# Shaping a nanobody against a Synechococcus ABM domain protein

The target is an ABM domain-containing protein from an unclassified Synechococcus.

Target sequence: MQASSLNEQQILVIASMKIKFAEQERSDFYRVTNTLIQKTIMIENPIQYTCCENINDPTDFTWNETWPSKSALDKHFSSDHVQEWLRWVQPSLIEPIKAIFVETTKTTAL

Starting nanobody, numbered sequentially along the chain: QVQLQESGGGLVQAGGSLRLSCAASGSTISGKSAGWYRQAPGKQREFVAISVLGLEMYAGSVKGRFTISRDNAKNTVYLQMNSLEPEDTAVYYCNVYKDDEDYWGQGTQVTVSA

Predicted starting complex, target first:
């Protein structure tokens, strides 16, 4: 029998969303998405959880998230508030959301 | 499985009010998005109102006149419709999204006479 030890690893998520809005829908996107972000921060306490708009492309949004573990990220993905938001945003997506997930081994701040 | 039953439709004169109800059974709708859509004869179904993450949003044509609300204890979604206009005449459908599926009621007819 070989025992294995898994280091707790922070998980970085970089996700790209491209969204097409009817004119009046952009402010709704900001308001609802900010509510999602605030609920996530309050309930789940991620290390980082932001959504950024590309100043060169108003349809292009990038999520930058850092989670203390894979278990924390999995709970986030399965949460009611995330699933509710994903369902709501789906009709406005130009293409499927693209995401990469990076398991870190060491993090150093300067 | 979620079952949805709309009620409260009917005939009303312009300027009047109606309150639509959508009772859900089979599962709770607490924490799920819920909304109202409508379809007039010969037209595509259009968005009316939705409740997402505790926020309410409305189509421009009904904003200020219609109010979506919930009673989680009764597992029910409401649409209060005030200042009704003949253009509001349609079949109104309740929608709830749960477990990667959309659930729809059978619809309730609202007719607004001039």
């Amino acid at each position: 029998m070989q025992a294995s030890s898994l280091n707790e690893q922070q998980i970085l998520v970089i996700a790209s969303m491209k969204i097409k809005f009817a004119e009046q829908e952009r402010s709704d996107f900001y308001r609802v998405t900010n509510t999602l972000i605030q609920k996530t921060i309050m309930i789940e306490n991620p290390i980082q959880y932001t959504c950024c708009e590309n100043i060169n492309d108003p349809t292009d949004f990038t999520w930058n998230e850092t989670w203390p573990s894979k278990s924390a990220l999995d709970k986030h993905f399965s949460s009611d508030h995330v699933q509710e938001w994903l369902r709501w945003v789906q009709p406005s997506l130009i293409e499927p959301i693209k995401a990469i997930f990076v398991e870190t081994t060491k993090t150093t701040a300067l | 499985q979620v079952q949805l039953q709309e009620s409260g439709g009917g005939l009303v004169q312009a300027g009047g009010s109606l309150r639509l109800s959508c009772a859900a059974s089979g599962s709770t709708i607490s924490g799920k998005s819920a909304g109202w859509y409508r379809q007039a004869p010969g037209k595509q179904r259009e968005f009316v109102a939705i409740s997402v993450l505790g926020l309410e949003m409305y189509a421009g044509s009904v904003k200020g006149r219609f109010t979506i609300s919930r009673d989680n204890a009764k597992n029910t979604v409401y649409l209060q419709m005030n200042s009704l206009e003949p253009e509001d005449t349609a079949v109104y459908y309740c929608n709830v999204y749960k477990d990667d599926e959309d659930y729809w009621g059978q619809g309730t007819q609202v007719t607004v006479s001039a």

Every structure and every effect on binding described here comes from computation, not experiment.

## CDR3 and its neighboring loops

Step 1. Problem: The starting nanobody, our first baseline, has no reliable placement on the target, so its contacts are unknown. Characterize the predicted binding outcome of V52→P + D100→N, in its CDR2 and CDR3.

Solution: Impaired binding is predicted. The variant cannot be placed either, leaving no contacts to explain why. The baseline stays.

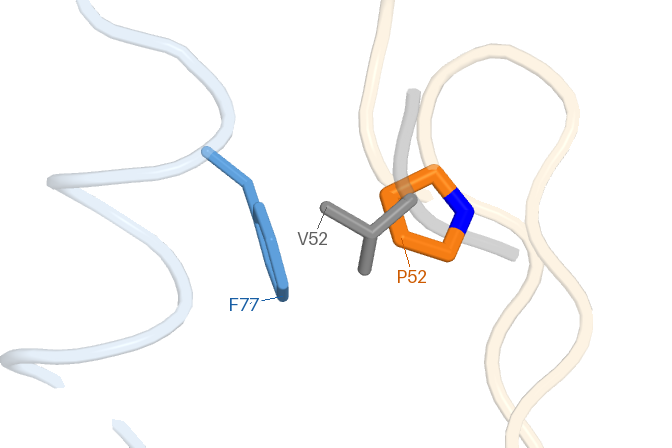
V52→P near target F77, with the old binder laid onto the new pose, the old side chain gray, the new one orange and target residues blue. Here and below, any dashes link polar atoms that lie close in one sampled model; the description keeps to bonds found in a majority of the models.

Step 2. Problem: Binder N95 in CDR3 has no known partner. Is the N95→S variant predicted to outperform the baseline at binding?

Solution: No, it underperforms and is dropped. With the pose still uncertain, the cause is unclear.

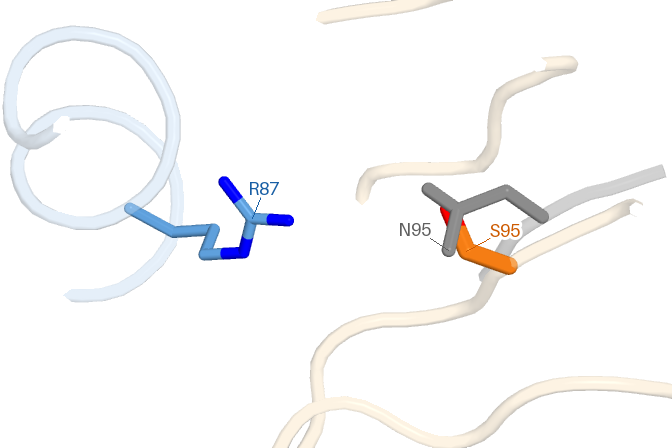
N95→S, shown with target R87.

Step 3. Problem: Binder Y97, also in CDR3, is likewise unplaced. In predicted binding, is Y97→N an improvement or a regression?

Solution: A regression, so tyrosine stays. Asparagine offers less surface to bury, but no dependable pose supports that explanation.

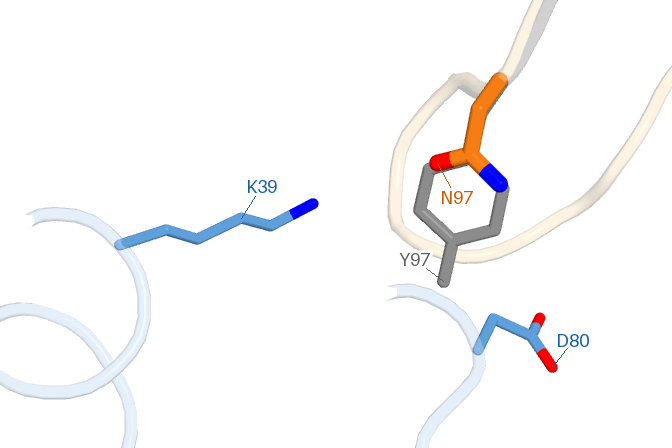
Y97→N with target K39 and D80, the old binder laid onto the new pose.

Step 4. Problem: Binder D102 in CDR3 has no established contact. Does predicted binding get worse or better with D102→T?

Solution: Worse, most likely. The swap removes a negative charge, but the placement remains too uncertain to say what that costs. It is discarded.

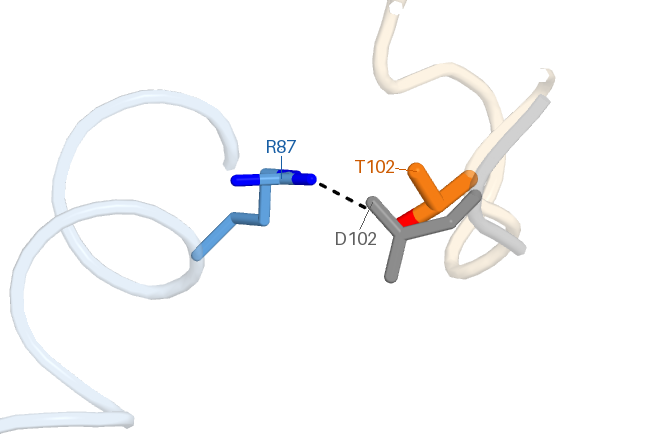
D102→T, shown with target R87.

## CDR1 and CDR2

Step 5. Problem: K32→D + S33→R in CDR1 come together with I50→A + V52→F in CDR2, all at binder positions without known partners. How would you characterize the predicted outcome?

Solution: Impaired binding is expected. No trustworthy pose emerges, and no single swap can be blamed. The starting design remains the baseline.

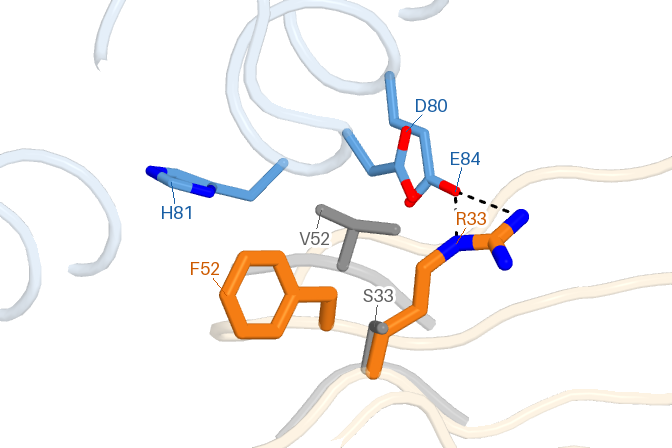
V52→F + S33→R with target D80, H81 and E84, the old binder laid onto the new pose.

Step 6. Problem: Binder S33 is a small polar CDR1 residue with no established contact. Does S33→M outperform the baseline in predicted binding?

Solution: Yes, by a wide margin, and it becomes the baseline. The nanobody now has a credible pose, with M33 resting against target E84, R87 and W88. Methionine's long, flexible, nonpolar side chain probably anchors the loop by covering the tryptophan ring and the carbon stems of its charged neighbors.

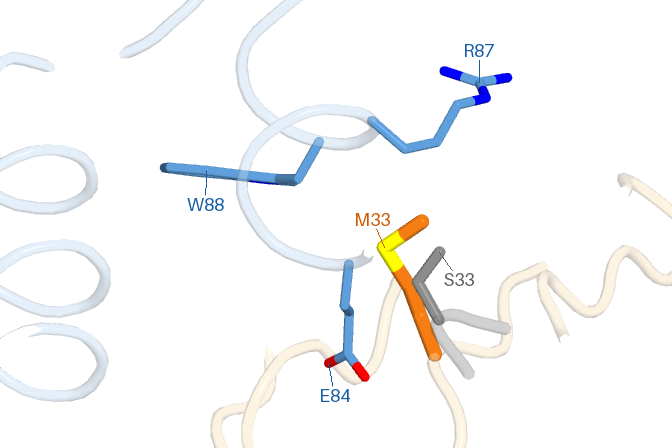
S33→M, shown with target E84, R87 and W88.

## CDR2 and CDR3 along the target's helices

Step 7. Problem: Binder L55 in CDR2 lies against target R31 and V32, while binder D102 forms a salt bridge with target R87. Is L55→F + D102→A a predicted improvement or regression?

Solution: A large regression, and both swaps are dropped. The pose is no longer reliable. Alanine cannot form the salt bridge and phenylalanine adds bulk, so either could be responsible.

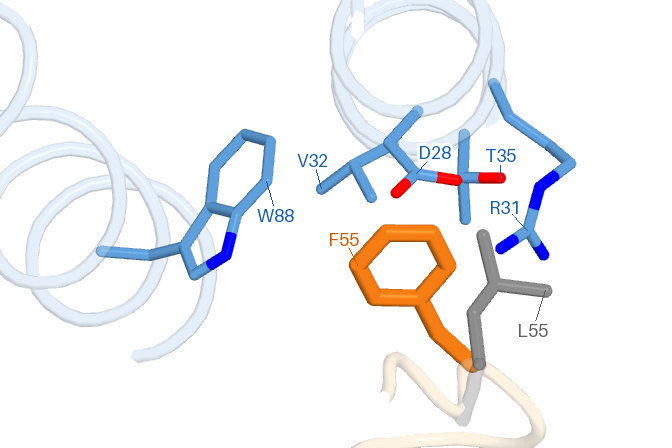
L55→F with target D28, R31, V32, T35 and W88, the variant laid onto the earlier design's pose.

Step 8. Problem: Binder L55 still touches target R31 and V32. Does modelled binding get worse or better with L55→S?

Solution: Much worse, most likely, so leucine stays. The placement becomes uncertain, perhaps because serine is too short to cover that patch of helix.

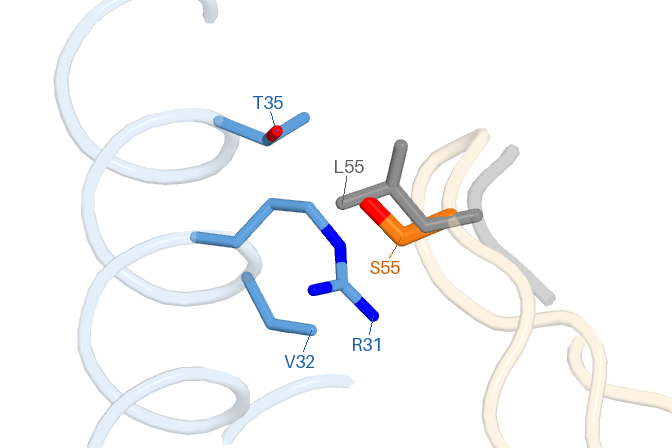
L55→S, shown with target R31, V32 and T35.

Step 9. Problem: Binder D102 pairs with target R87. Characterize the predicted effect of D102→E, which keeps the charge and adds a methylene group.

Solution: Binding is predicted to be severely impaired, and the swap is set aside. No dependable pose remains. The extra length may sit poorly in this particular baseline, though no contacts confirm that.

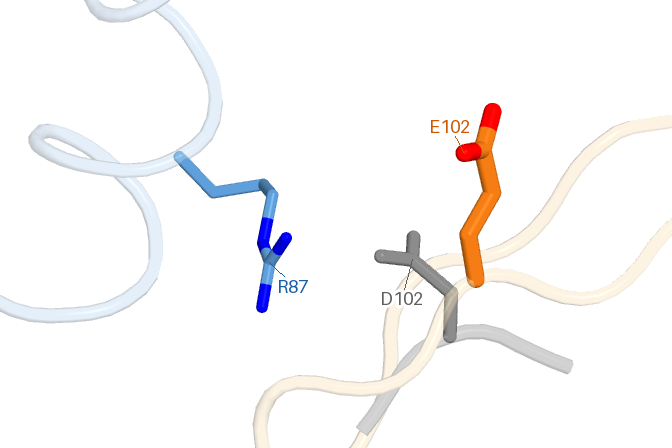
D102→E, shown with target R87.

Step 10. Problem: Binder M57 in CDR2 contacts target D28, V32 and W88, while binder D100 only grazes target Q83. Is M57→W + D100→E expected to outperform the baseline?

Solution: No, it falls far short and is discarded. The nanobody loses its defined placement. A rigid tryptophan may crowd the space that methionine fits, but the swaps are not tested separately.

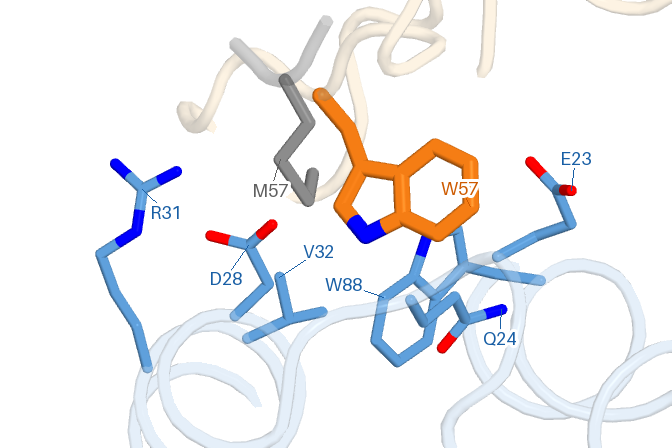
M57→W, shown with target E23, Q24, D28, R31, V32 and W88.

Step 11. Problem: Binder L53 in CDR2 nestles against target L36, K39, H81, E84 and W85, with a backbone hydrogen bond to E84. Binder L55 meets target R31 and V32, binder Y97 lies on target E84 and R87, and binder D102 pairs with that arginine. Is L53→Y + L55→F + Y97→E + D102→Y a predicted improvement or regression?

Solution: A large regression, with no reliable pose, so the baseline holds. Enlarging both leucines, replacing the ring at 97 and removing the salt bridge could each contribute.

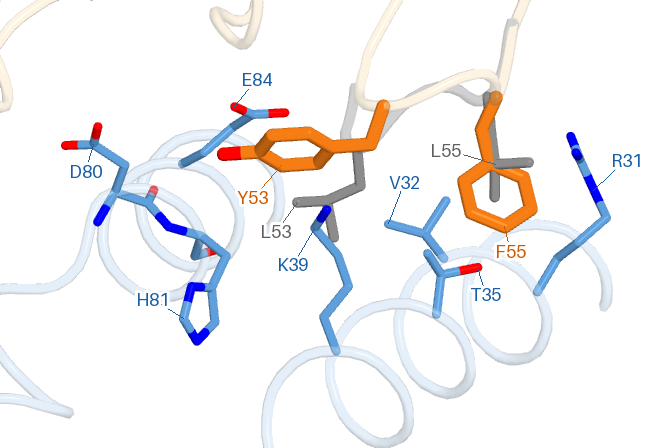
L53→Y + L55→F with target R31, V32, T35, K39, D80, H81 and E84, the variant laid onto the earlier design's pose.

## CDR2 beside target R31 and V32

Step 12. Problem: Binder L55 sits against target R31 and V32. Does predicted binding get worse or better with L55→F alone?

Solution: Far worse, most likely, and it is dropped. This swap is enough to unsettle the pose, so the failures in steps 7 and 11 say little about its companions. The site probably has trouble accommodating a broad, rigid ring.

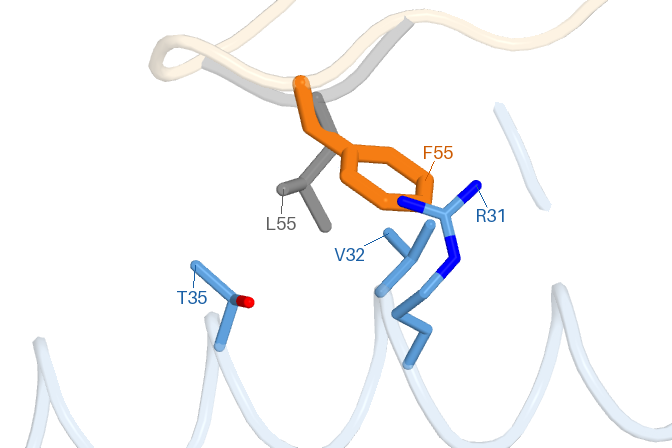
L55→F with target R31, V32 and T35, the variant laid onto the earlier design's pose.

Step 13. Problem: Starting again from binder L55 against target R31 and V32, characterize the predicted binding outcome of L55→E.

Solution: Greatly improved binding is predicted, giving a new baseline. E55 keeps both contacts, forms a salt bridge with target R31, and touches and hydrogen-bonds to target T35. Glutamate seems to supply the reach that serine lacks without phenylalanine's bulk, while its carboxylate engages polar partners that leucine cannot.

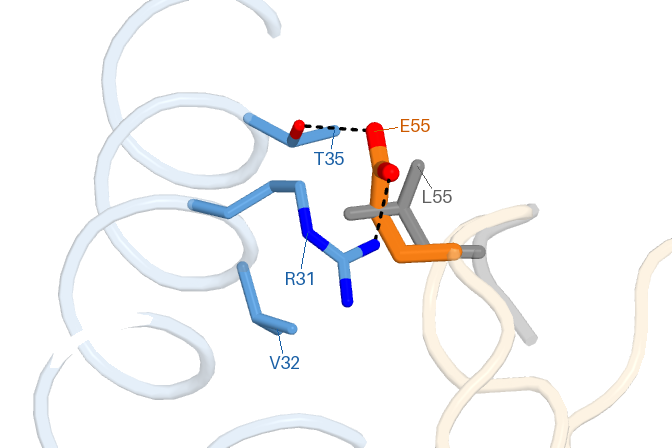
L55→E, shown with target R31, V32 and T35.

Step 14. Problem: Binder M57 touches target D28, V32 and W88, while binder Y58 has no lasting target contact. Does M57→I + Y58→Q outperform the baseline in the predictions?

Solution: Yes, it outperforms, and both swaps carry forward. I57 keeps the same partners, Q58 also stays clear of the target, and binder D102 now nestles against target R87. The less flexible isoleucine might steady the contact, but the gain cannot be assigned to either swap.

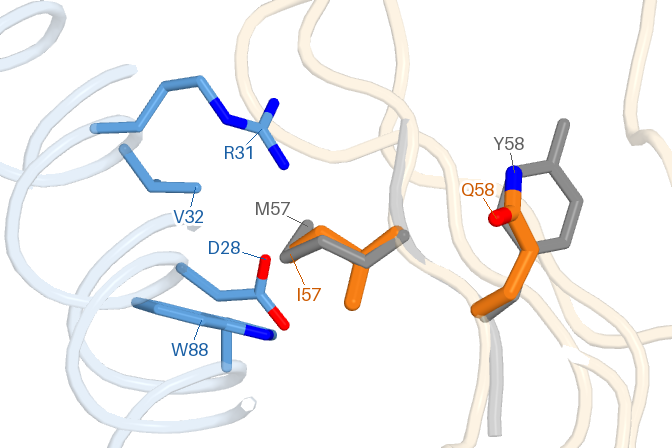
M57→I + Y58→Q, shown with target D28, R31, V32 and W88.

## The loops facing target D80 to W88

Step 15. Problem: Binder G31 in CDR1 brushes target E84, and binder Y97 rests on target E84 and R87. In predicted binding, is G31→N + Y97→R an improvement or a regression?

Solution: A large regression, so neither is kept. N31 hydrogen-bonds to target D80, R97 touches only target R87, and binder D100 gains a salt bridge with that arginine. However, binder K32 loses its salt bridge to target D80, binder M33 loses its backbone hydrogen bond to target E84, and binder D102 no longer fits closely against target R87.

The new contacts apparently fail to repay those losses. Placing arginine beside arginine may be unfavorable, or replacing glycine may distort CDR1.

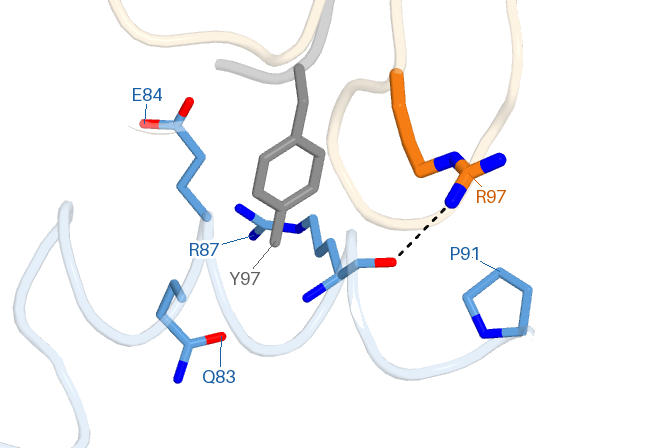
Y97→R, shown with target Q83, E84, R87 and P91.

Step 16. Problem: Binder I50 contacts target W88, and binder N95 and D100 graze target R87 and Q83, respectively. Binder D102 lies against target R87 in a salt bridge. Does predicted binding get worse or better with I50→L + N95→Y + D100→E + D102→E?

Solution: Better, most likely, and all four are kept. E100 now rests on target Q83, and E102 preserves both the close fit and the salt bridge with target R87. L50 only skims target W88, and Y95 remains marginal at target R87. Binder V52 loses contact with target E84, as does binder I57 with target V32.

The longer reach at 100 may help, but no swap is isolated. D102→E fared badly alone in step 9, so its effect seems to depend on the surrounding sequence.

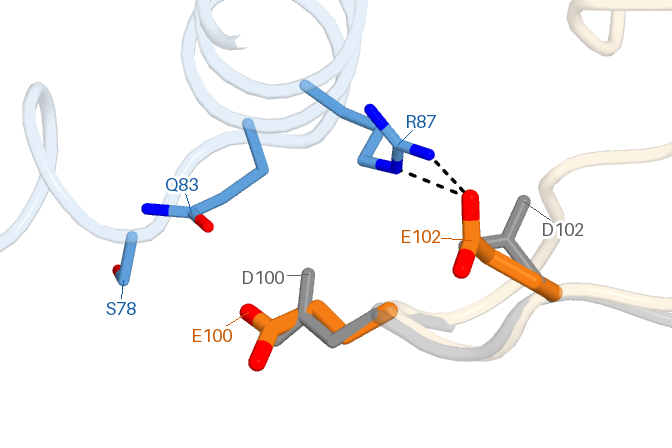
D102→E + D100→E, shown with target S78, Q83 and R87.

## What the predictions favor

The best design carries S33→M + I50→L + L55→E + M57→I + Y58→Q + N95→Y + D100→E + D102→E. It has a confidently modelled interface and is predicted to bind far better than the start.

Final sequence: QVQLQESGGGLVQAGGSLRLSCAASGSTISGKMAGWYRQAPGKQREFVALSVLGEEIQAGSVKGRFTISRDNAKNTVYLQMNSLEPEDTAVYYCYVYKDEEEYWGQGTQVTVSA

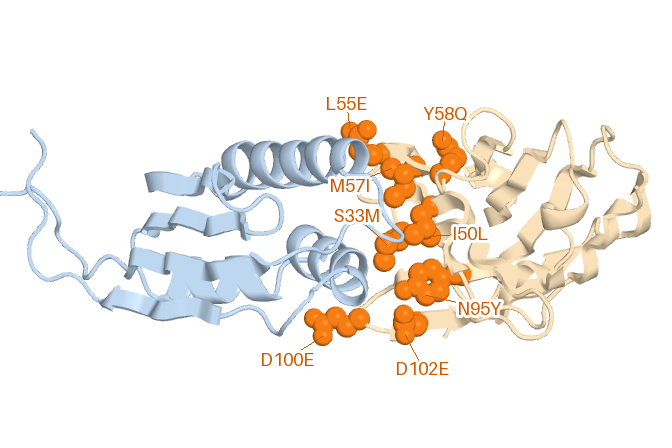
The whole final complex, with the target pale blue, the binder pale orange and side chains that differ from the start as orange spheres.

The predictions favor a nonpolar center with complementary charges around it. The clearest gains come from methionine at binder position 33, covering target E84, R87 and W88, and glutamate at 55, engaging target R31 and T35. Aliphatic binder residues complete the center: V52 against target V32 and W88, L53 against target L36, H81, E84 and W85, and I57 against target D28 and W88. Backbone hydrogen bonds link binder M33 and L53 to target E84, and binder E56 to target R31.

Around this center, binder K32 pairs with target D80, and the binder's framework K63 with target E25 and D28. CDR3 supplies a tyrosine at 97 over target E84 and R87, a glutamate at 100 against target Q83, and an acid at 102 for target R87, whose preferred length appears to depend on context. Binder D99 lies near the like-charged target D80, a possible weakness that no step tests.

The predictions argue against serine or phenylalanine at binder position 55. With less certainty, they discourage bulky rings at 53 and 57, replacing Y97, removing the charge at 102, and gaining peripheral contacts at the expense of CDR1's hold on target D80 and E84.